Scientist: The target is a zinc ribbon domain-containing protein from Alphaproteobacteria.

Its sequence is: MSLLCQSCGMPFSRSGLAHGHESDGSPSADYCALCYDGGVFLQPAMKRTSMQHLVMHSFEREGWPNAAAWAATRHIAFLKRWRGTKTPQT

The starting design, a 91-residue minibinder, is: SKDELIEMALELSDLFMKLIDKFKESSSEEDPESPESPKTRSKLRSVISKVTSVFDKFMDIYNKDDDDEDDLKKLRSEMESVKDTLKDLLN

Backbone model:
């Protein structure tokens, strides 16, 4: 089981983030329910930079300083969904 | 290895997010009259800068076809130092 969702970068320990599910109904080790279900990404055309901006804005709406939100979204580039992958598989 | 550095970077990001959540809960927004320790604020700014720097350096190494072992060991040492700092601030 991964520490963070490998798509959005949010920790599974934070705010009760649920694991997504594979097509056979088993829990995904890597992806959360907001990103992944039925063995596919729910937003398969999402770009890495769009995910980074979405998560950054979510942190800022929670009251994080801009610099902290920026730093917290740099790791998204290393996640399994985004590292070296050209197109997410469905 | 690069896979081990990725795992360290993800753990470091988890700790960083926990730290920012902790400081957000314990302090209001900016307070111009705050007597809060300048040392604590300086440490937070330093940690934000260090995390950003370490991730930028790792991204540079990750995107290159250059697996310089000395660069990887140096970055690993920096990541461990930042992680220790984060753990200290969380405690």
């Amino acid at each position: 089981m991964s520490l963070l969702c490998q798509s959005c970068g949010m920790p599974f320990s934070r705010s009760g983030l649920a694991h997504g599910h594979e097509s056979d109904g088993s829990p995904s080790a890597d992806y959360c329910a907001l990103c992944y279900d039925g063995g596919v990404f729910l937003q398969p055309a999402m770009k890495r930079t769009s995910m980074q901006h979405l998560v950054m804005h979510s942190f800022e709406r929670e009251g994080w300083p801009n610099a902290a939100a920026w730093a917290a979204t740099r790791h998204i580039a290393f996640l399994k969904r985004w590292r070296g992958t050209k197109t997410p598989q469905t | 290895s690069k896979d081990e550095l990725i795992e360290m970077a993800l753990e470091l990001s988890d700790l960083f997010m926990k730290l920012i959540d902790k400081f957000k809960e314990s302090s209001s927004e900016e307070d111009p009259e705050s007597p809060e320790s300048p040392k604590t604020r300086s440490k937070l700014r330093s940690v934000i800068s260090k995390v950003t720097s370490v991730f930028d350096k790792f991204m540079d190494i990750y995107n290159k076809d250059d697996d310089d072992e000395d660069d990887l060991k140096k970055l690993r040492s920096e990541m461990e130092s930042v992680k220790d700092t984060l753990k200290d601030l969380l405690n």

What is the site like?

Colleague: It combines helical target residues, including A68, H75 and F78, with loop residues such as L4, P11 and W64. The binder's first and second helices lie against it. All the structures and binding effects we discuss are computed predictions, not experimental findings. Each mutant is built from and compared with the baseline, the best design so far.

Scientist: Binder K24, in the first helix, touches target E62, G63 and W64 and hydrogen-bonds to the E62 backbone. What happens to binding with K24T?

Colleague: It probably stays level, so the baseline stands. Threonine only grazes E62 and W64, which suggests that lysine's hydrogen bond adds little overall.

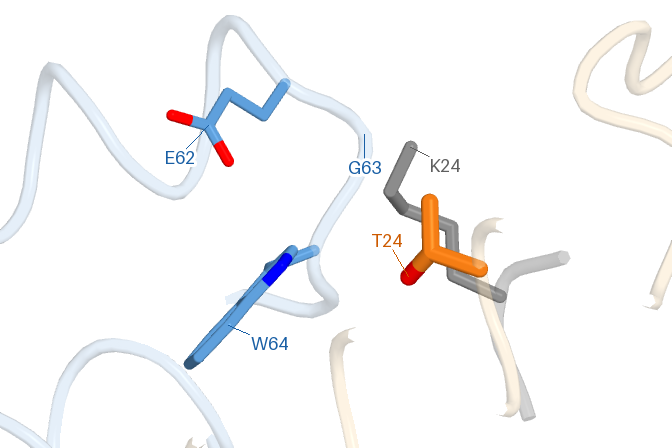
K24T, with the old side chain in gray, the new one in orange, and target E62, G63 and W64 in blue. The close-ups each come from a single predicted structure, whose polar contacts are dashed; the discussion ignores those that don't recur across predictions.

Scientist: How would binding shift if that same lysine became arginine, K24R?

Colleague: It would probably not shift, and lysine stays. Arginine keeps the backbone hydrogen bond and adds a salt bridge to target E62, but it also approaches the positive target R14. Attraction and repulsion may cancel.

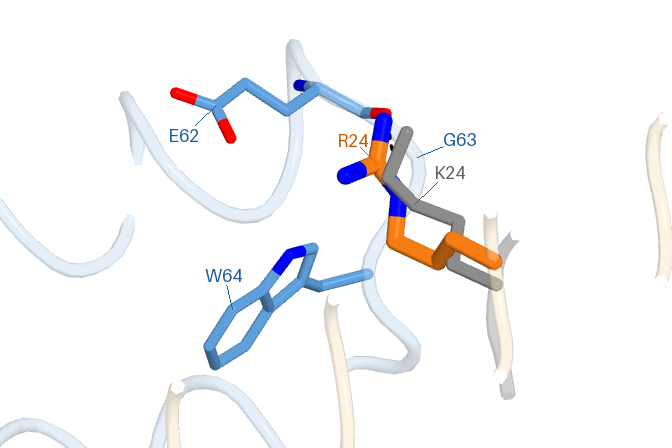
K24R beside target E62, G63 and W64.

Scientist: Binder I20, a helical turn from K24, rests against target W64 and A68. Is binding enhanced by I20E together with K24L?

Colleague: No, it is predicted to be greatly diminished, and neither substitution is kept. The mutant cannot be placed reliably on the target. Burying a carboxylate against nonpolar side chains could be costly, though the two effects cannot be separated.

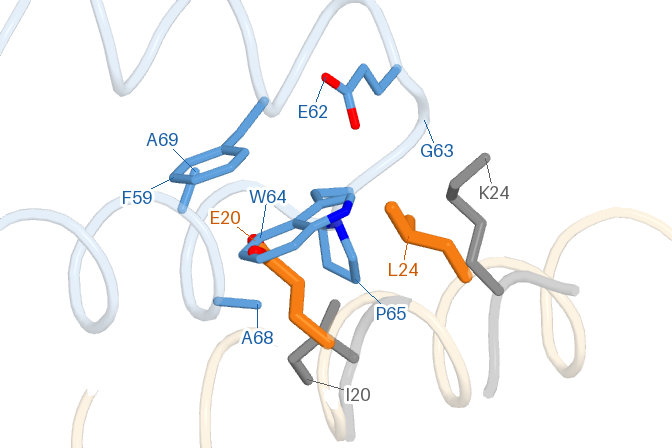
I20E and K24L laid onto the earlier design's pose, near target residues including E62, W64 and A68.

Scientist: Binder F58, in the second helix, contacts target F78. Is pairing F58L with I20E bad news for binding?

Colleague: Yes, predicted binding suffers, so the baseline is unchanged. Again there is no trustworthy arrangement to inspect. Both weakened mutants share I20E, which makes the charge a suspect without isolating it.

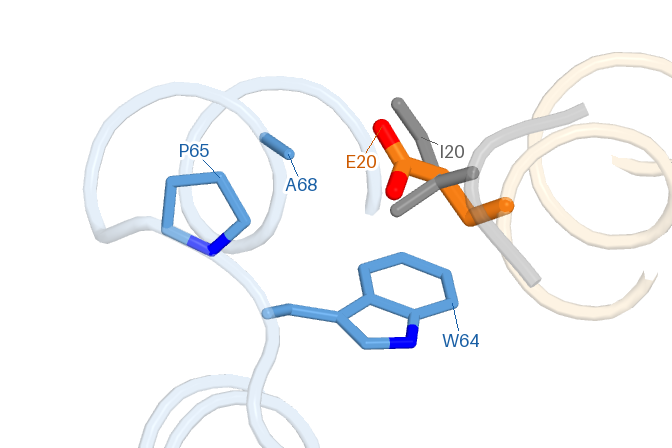
I20E beside target W64, P65 and A68.

Scientist: Back at binder K24, with its hydrogen bond to target E62, does K24M reduce binding?

Colleague: No, it increases predicted binding, and K24M joins the baseline. Methionine lies against target G63, while the bond to E62 disappears, as does one between binder D21 and target W64. These contacts don't explain the gain, although a long, uncharged side chain may suit this loop.

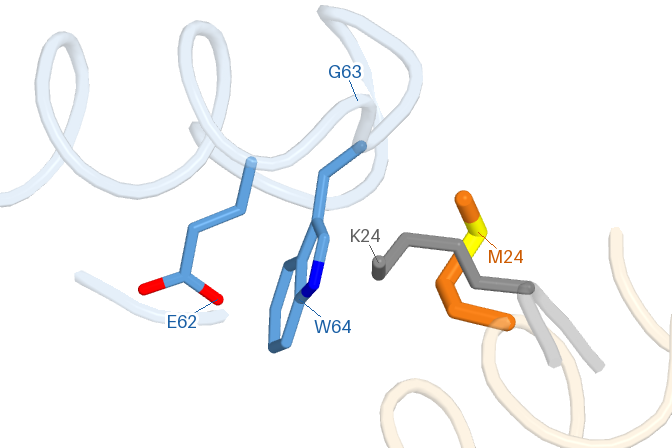
K24M beside target E62, G63 and W64.

Scientist: Binder D14, in the first helix, meets target L3, L4 and P11. What would you anticipate from D14E?

Colleague: Essentially no change in predicted binding, so aspartate remains. Glutamate touches L4 and P11 but loses L3. Either residue sets a negative charge against a nonpolar patch, which may be why the extra length makes little difference.

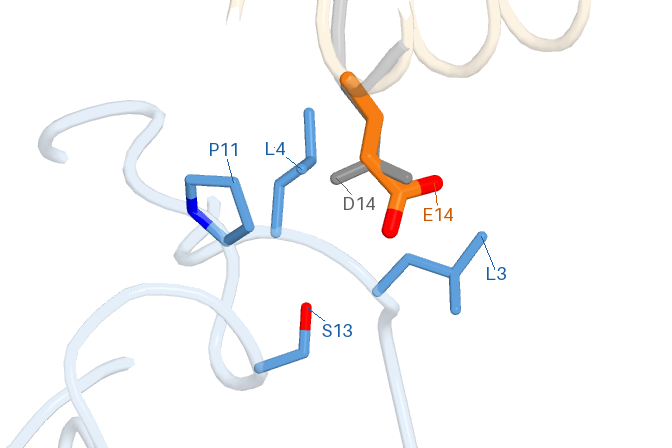
D14E with target L3, L4, P11 and S13.

Scientist: What happens when F58W puts a larger ring at the binder position facing target F78?

Colleague: Binding probably holds level, and phenylalanine stays. Tryptophan still meets F78, and binder A9 gains contact with that ring too. The added aromatic surface appears to offer no advantage.

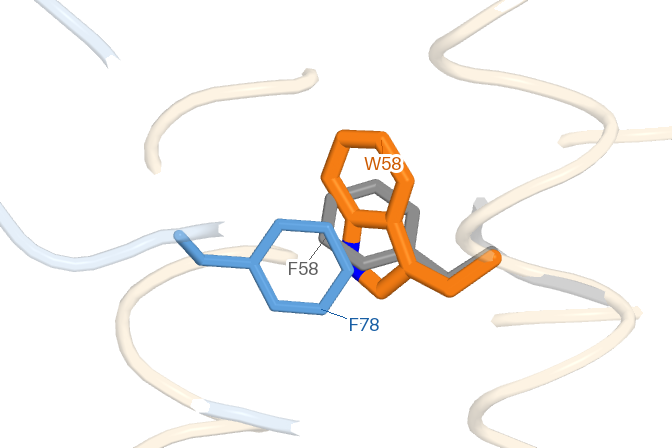
F58W next to target F78.

Scientist: Binder E11, in the first helix, only brushes target L3. How would binding shift with E11M?

Colleague: It would probably stay where it is, so the substitution is left out. Methionine finds no lasting contact with the target, suggesting that this position lies too far toward the rim for a hydrophobic side chain to help.

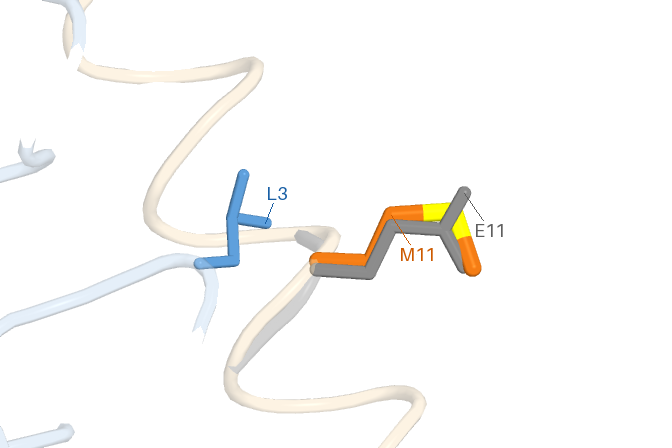
E11M near target L3.

Scientist: Its neighbor, binder L10, sits against target L4, H75 and L79. Does L10V enhance binding?

Colleague: No, modelled binding is diminished, and leucine is retained. Valine keeps L4 but loses H75 and L79, although binder A9 gains contact with target F78. Being a carbon shorter, valine probably cannot bridge these two parts of the site. Hydrophobic character alone seems insufficient here.

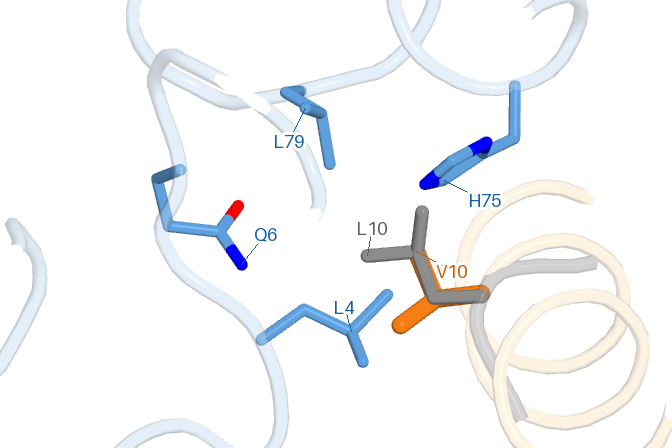
L10V among target L4, Q6, H75 and L79.

Scientist: Binder F55, in the second helix, lies against target R74 and H75. Is it bad news to combine F55K with L10F at that bridging position?

Colleague: Yes, binding is expected to suffer badly, and both are discarded. No dependable complex emerges, so any explanation is tentative. Phenylalanine might crowd the space that leucine fills, and lysine might be repelled by target R74.

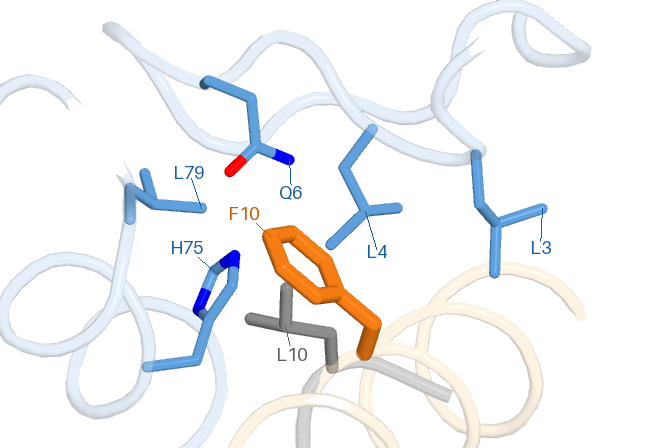
L10F laid onto the earlier design's pose, near target residues including L4, H75 and L79.

Scientist: Binder M59, in the second helix, touches target A77 and F78. Does M59A reduce binding?

Colleague: No, predicted binding holds, and the baseline keeps methionine. Alanine loses A77 but still meets F78, which binder F55 now touches too. The long side chain therefore seems dispensable.

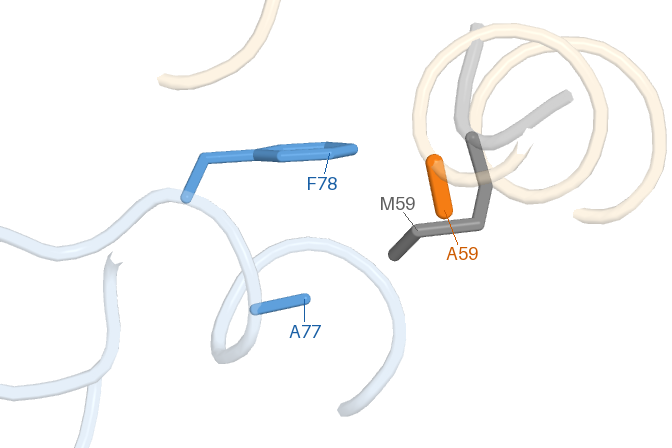
M59A beside target A77 and F78.

Scientist: What would you anticipate from D14L with F58L, replacing the aspartate against target L3, L4 and P11 and the ring against target F78?

Colleague: An improvement in predicted binding, and both enter the baseline. Each leucine keeps its predecessor's partners, and binder F55 gains contact with F78. Leucine at position 14 plausibly covers the nonpolar patch without the cost of stripping water from a charge. Neither substitution appears alone, however, so the credit belongs to the pair.

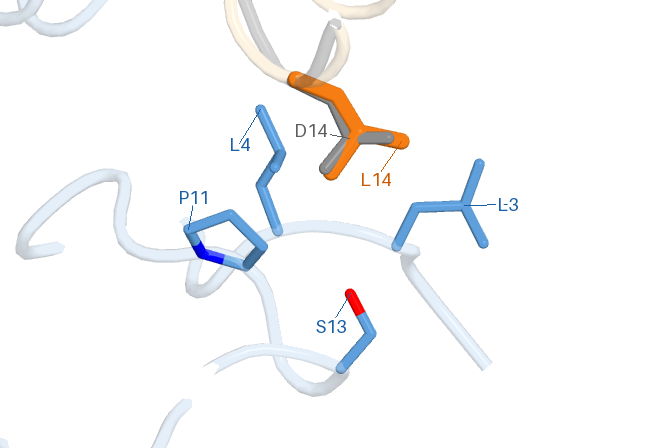
D14L with target L3, L4, P11 and S13.

Scientist: Binder F55 now touches target R74, H75 and F78. What happens to binding with F55V?

Colleague: It probably stays level, so F55 remains. Valine keeps R74 and F78 but loses H75, while binder M17 picks up target A72. An aromatic ring is apparently not essential at this position.

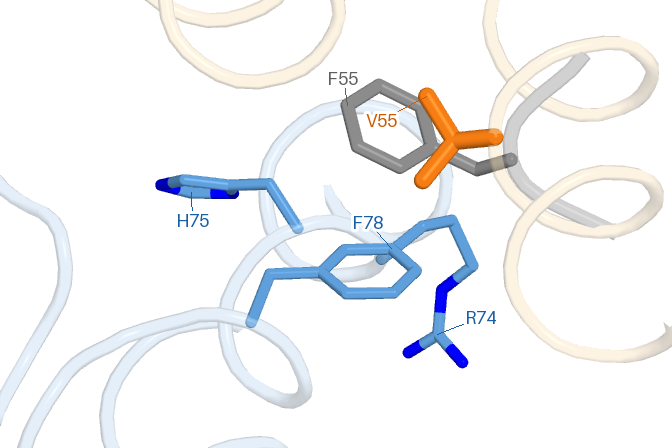
F55V beside target R74, H75 and F78.

Scientist: How would binding shift with I20M, replacing the isoleucine against target W64 and A68?

Colleague: It would probably strengthen, and I20M is carried into the baseline. Methionine has the same partners, so the contacts alone don't explain the gain. Its flexible, unbranched chain may fit the tryptophan ring more closely than isoleucine can.

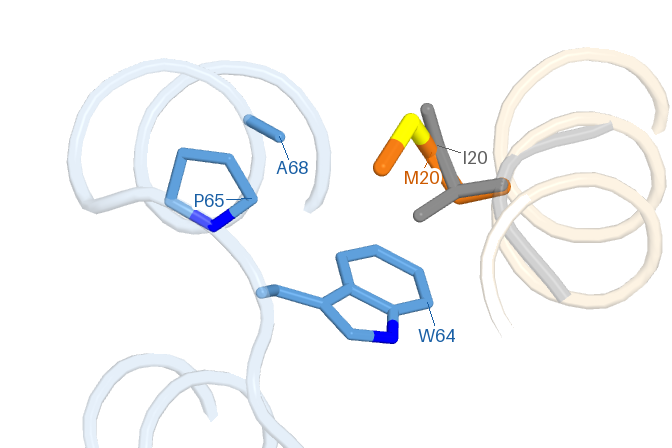
I20M beside target W64, P65 and A68.

Scientist: Binder I48, in the second helix, rests on target A67 and A68. Is binding enhanced by I48A?

Colleague: No, it is predicted to be essentially unaltered, and isoleucine stays. Alanine only skims target A67, A68 and A71, so close packing here seems to contribute little.

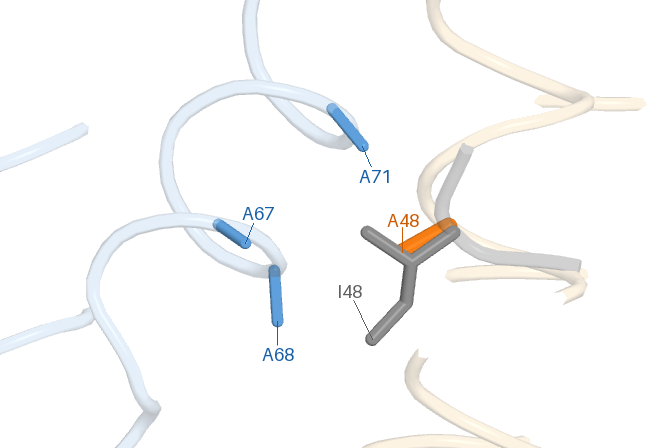
I48A near target A67, A68 and A71.

Scientist: Binder F16, in the first helix, covers target A68, A71 and A72. Is F16W bad news when combined with F55L, at the position touching target R74, H75 and F78?

Colleague: Yes, computed binding suffers, and neither is adopted. Tryptophan keeps those alanines and hydrogen-bonds to the A68 backbone, while leucine loses F78. Elsewhere, binder M17 reaches target A72, binder T52 touches target R74, and binder D56 forms a salt bridge with that arginine. Those gains make the decline hard to explain from contacts. Since position 55 tolerates valine, the bulkier ring at 16 may be the problem, but that is unproven.

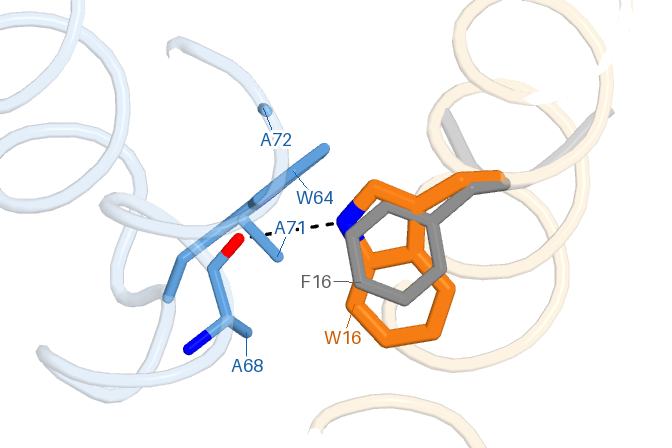
F16W with target W64, A68, A71 and A72.

Scientist: Binder L14 covers target L3, L4 and P11, and F55 still meets target R74, H75 and F78. Does L14M with F55M reduce binding?

Colleague: No, binding is expected to hold, and the baseline stands. Binder M14 keeps the same patch, and M55 keeps R74 and H75, though both it and binder Y62 lose target F78. Both substituted positions seem to accept another nonpolar side chain.

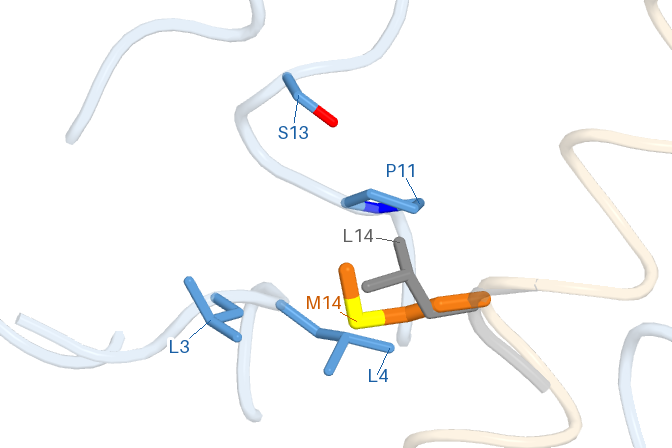
L14M with target L3, L4, P11 and S13.

Scientist: Which design comes out best overall?

Colleague: The one carrying D14L, I20M, K24M and F58L. It is predicted to bind far better than the starting design, and its interface is modelled with confidence.

Its sequence is: SKDELIEMALELSLLFMKLMDKFMESSSEEDPESPESPKTRSKLRSVISKVTSVFDKLMDIYNKDDDDEDDLKKLRSEMESVKDTLKDLLN

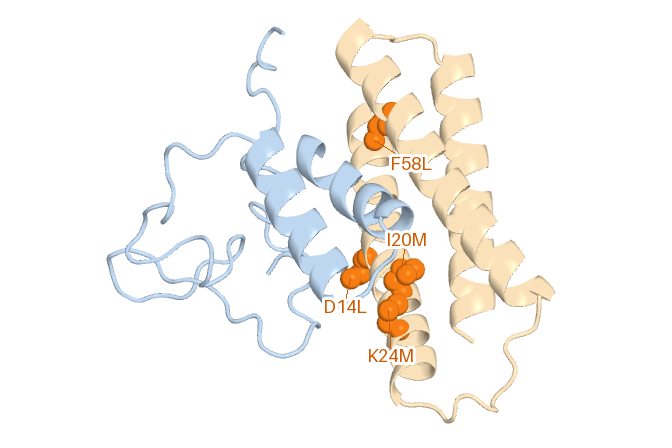
The whole final complex, with the target in pale blue, the binder in pale orange, and side chains that differ from the start as orange spheres.

Scientist: So what does this target want from a binder?

Colleague: The predictions favor a largely nonpolar face along the binder's first helix. That means leucine at 10 to span target L4, H75 and L79, leucine or methionine at 14 over target L3, L4 and P11, and methionines at 20 and 24 around target W64. Binder F16 covers the target's alanines. Binder M17 adds packing, S13 hydrogen-bonds to target H75, and D21 pairs with target R14, though no mutant probes these three.

On the second helix, binder F55, L58, M59 and Y62 gather around target F78. Size seems more negotiable on this helix, with several nonpolar side chains tolerated at 55 and 58, and alanine at 48 or 59.

The predictions argue against shortening binder L10 to valine. Less certainly, because the evidence comes from paired substitutions, they disfavor glutamate at 20, lysine at 55, and bulkier side chains at 10 or 16. Mutants with extra salt bridges show no predicted gain, so the priority is nonpolar side chains with suitable reach and shape.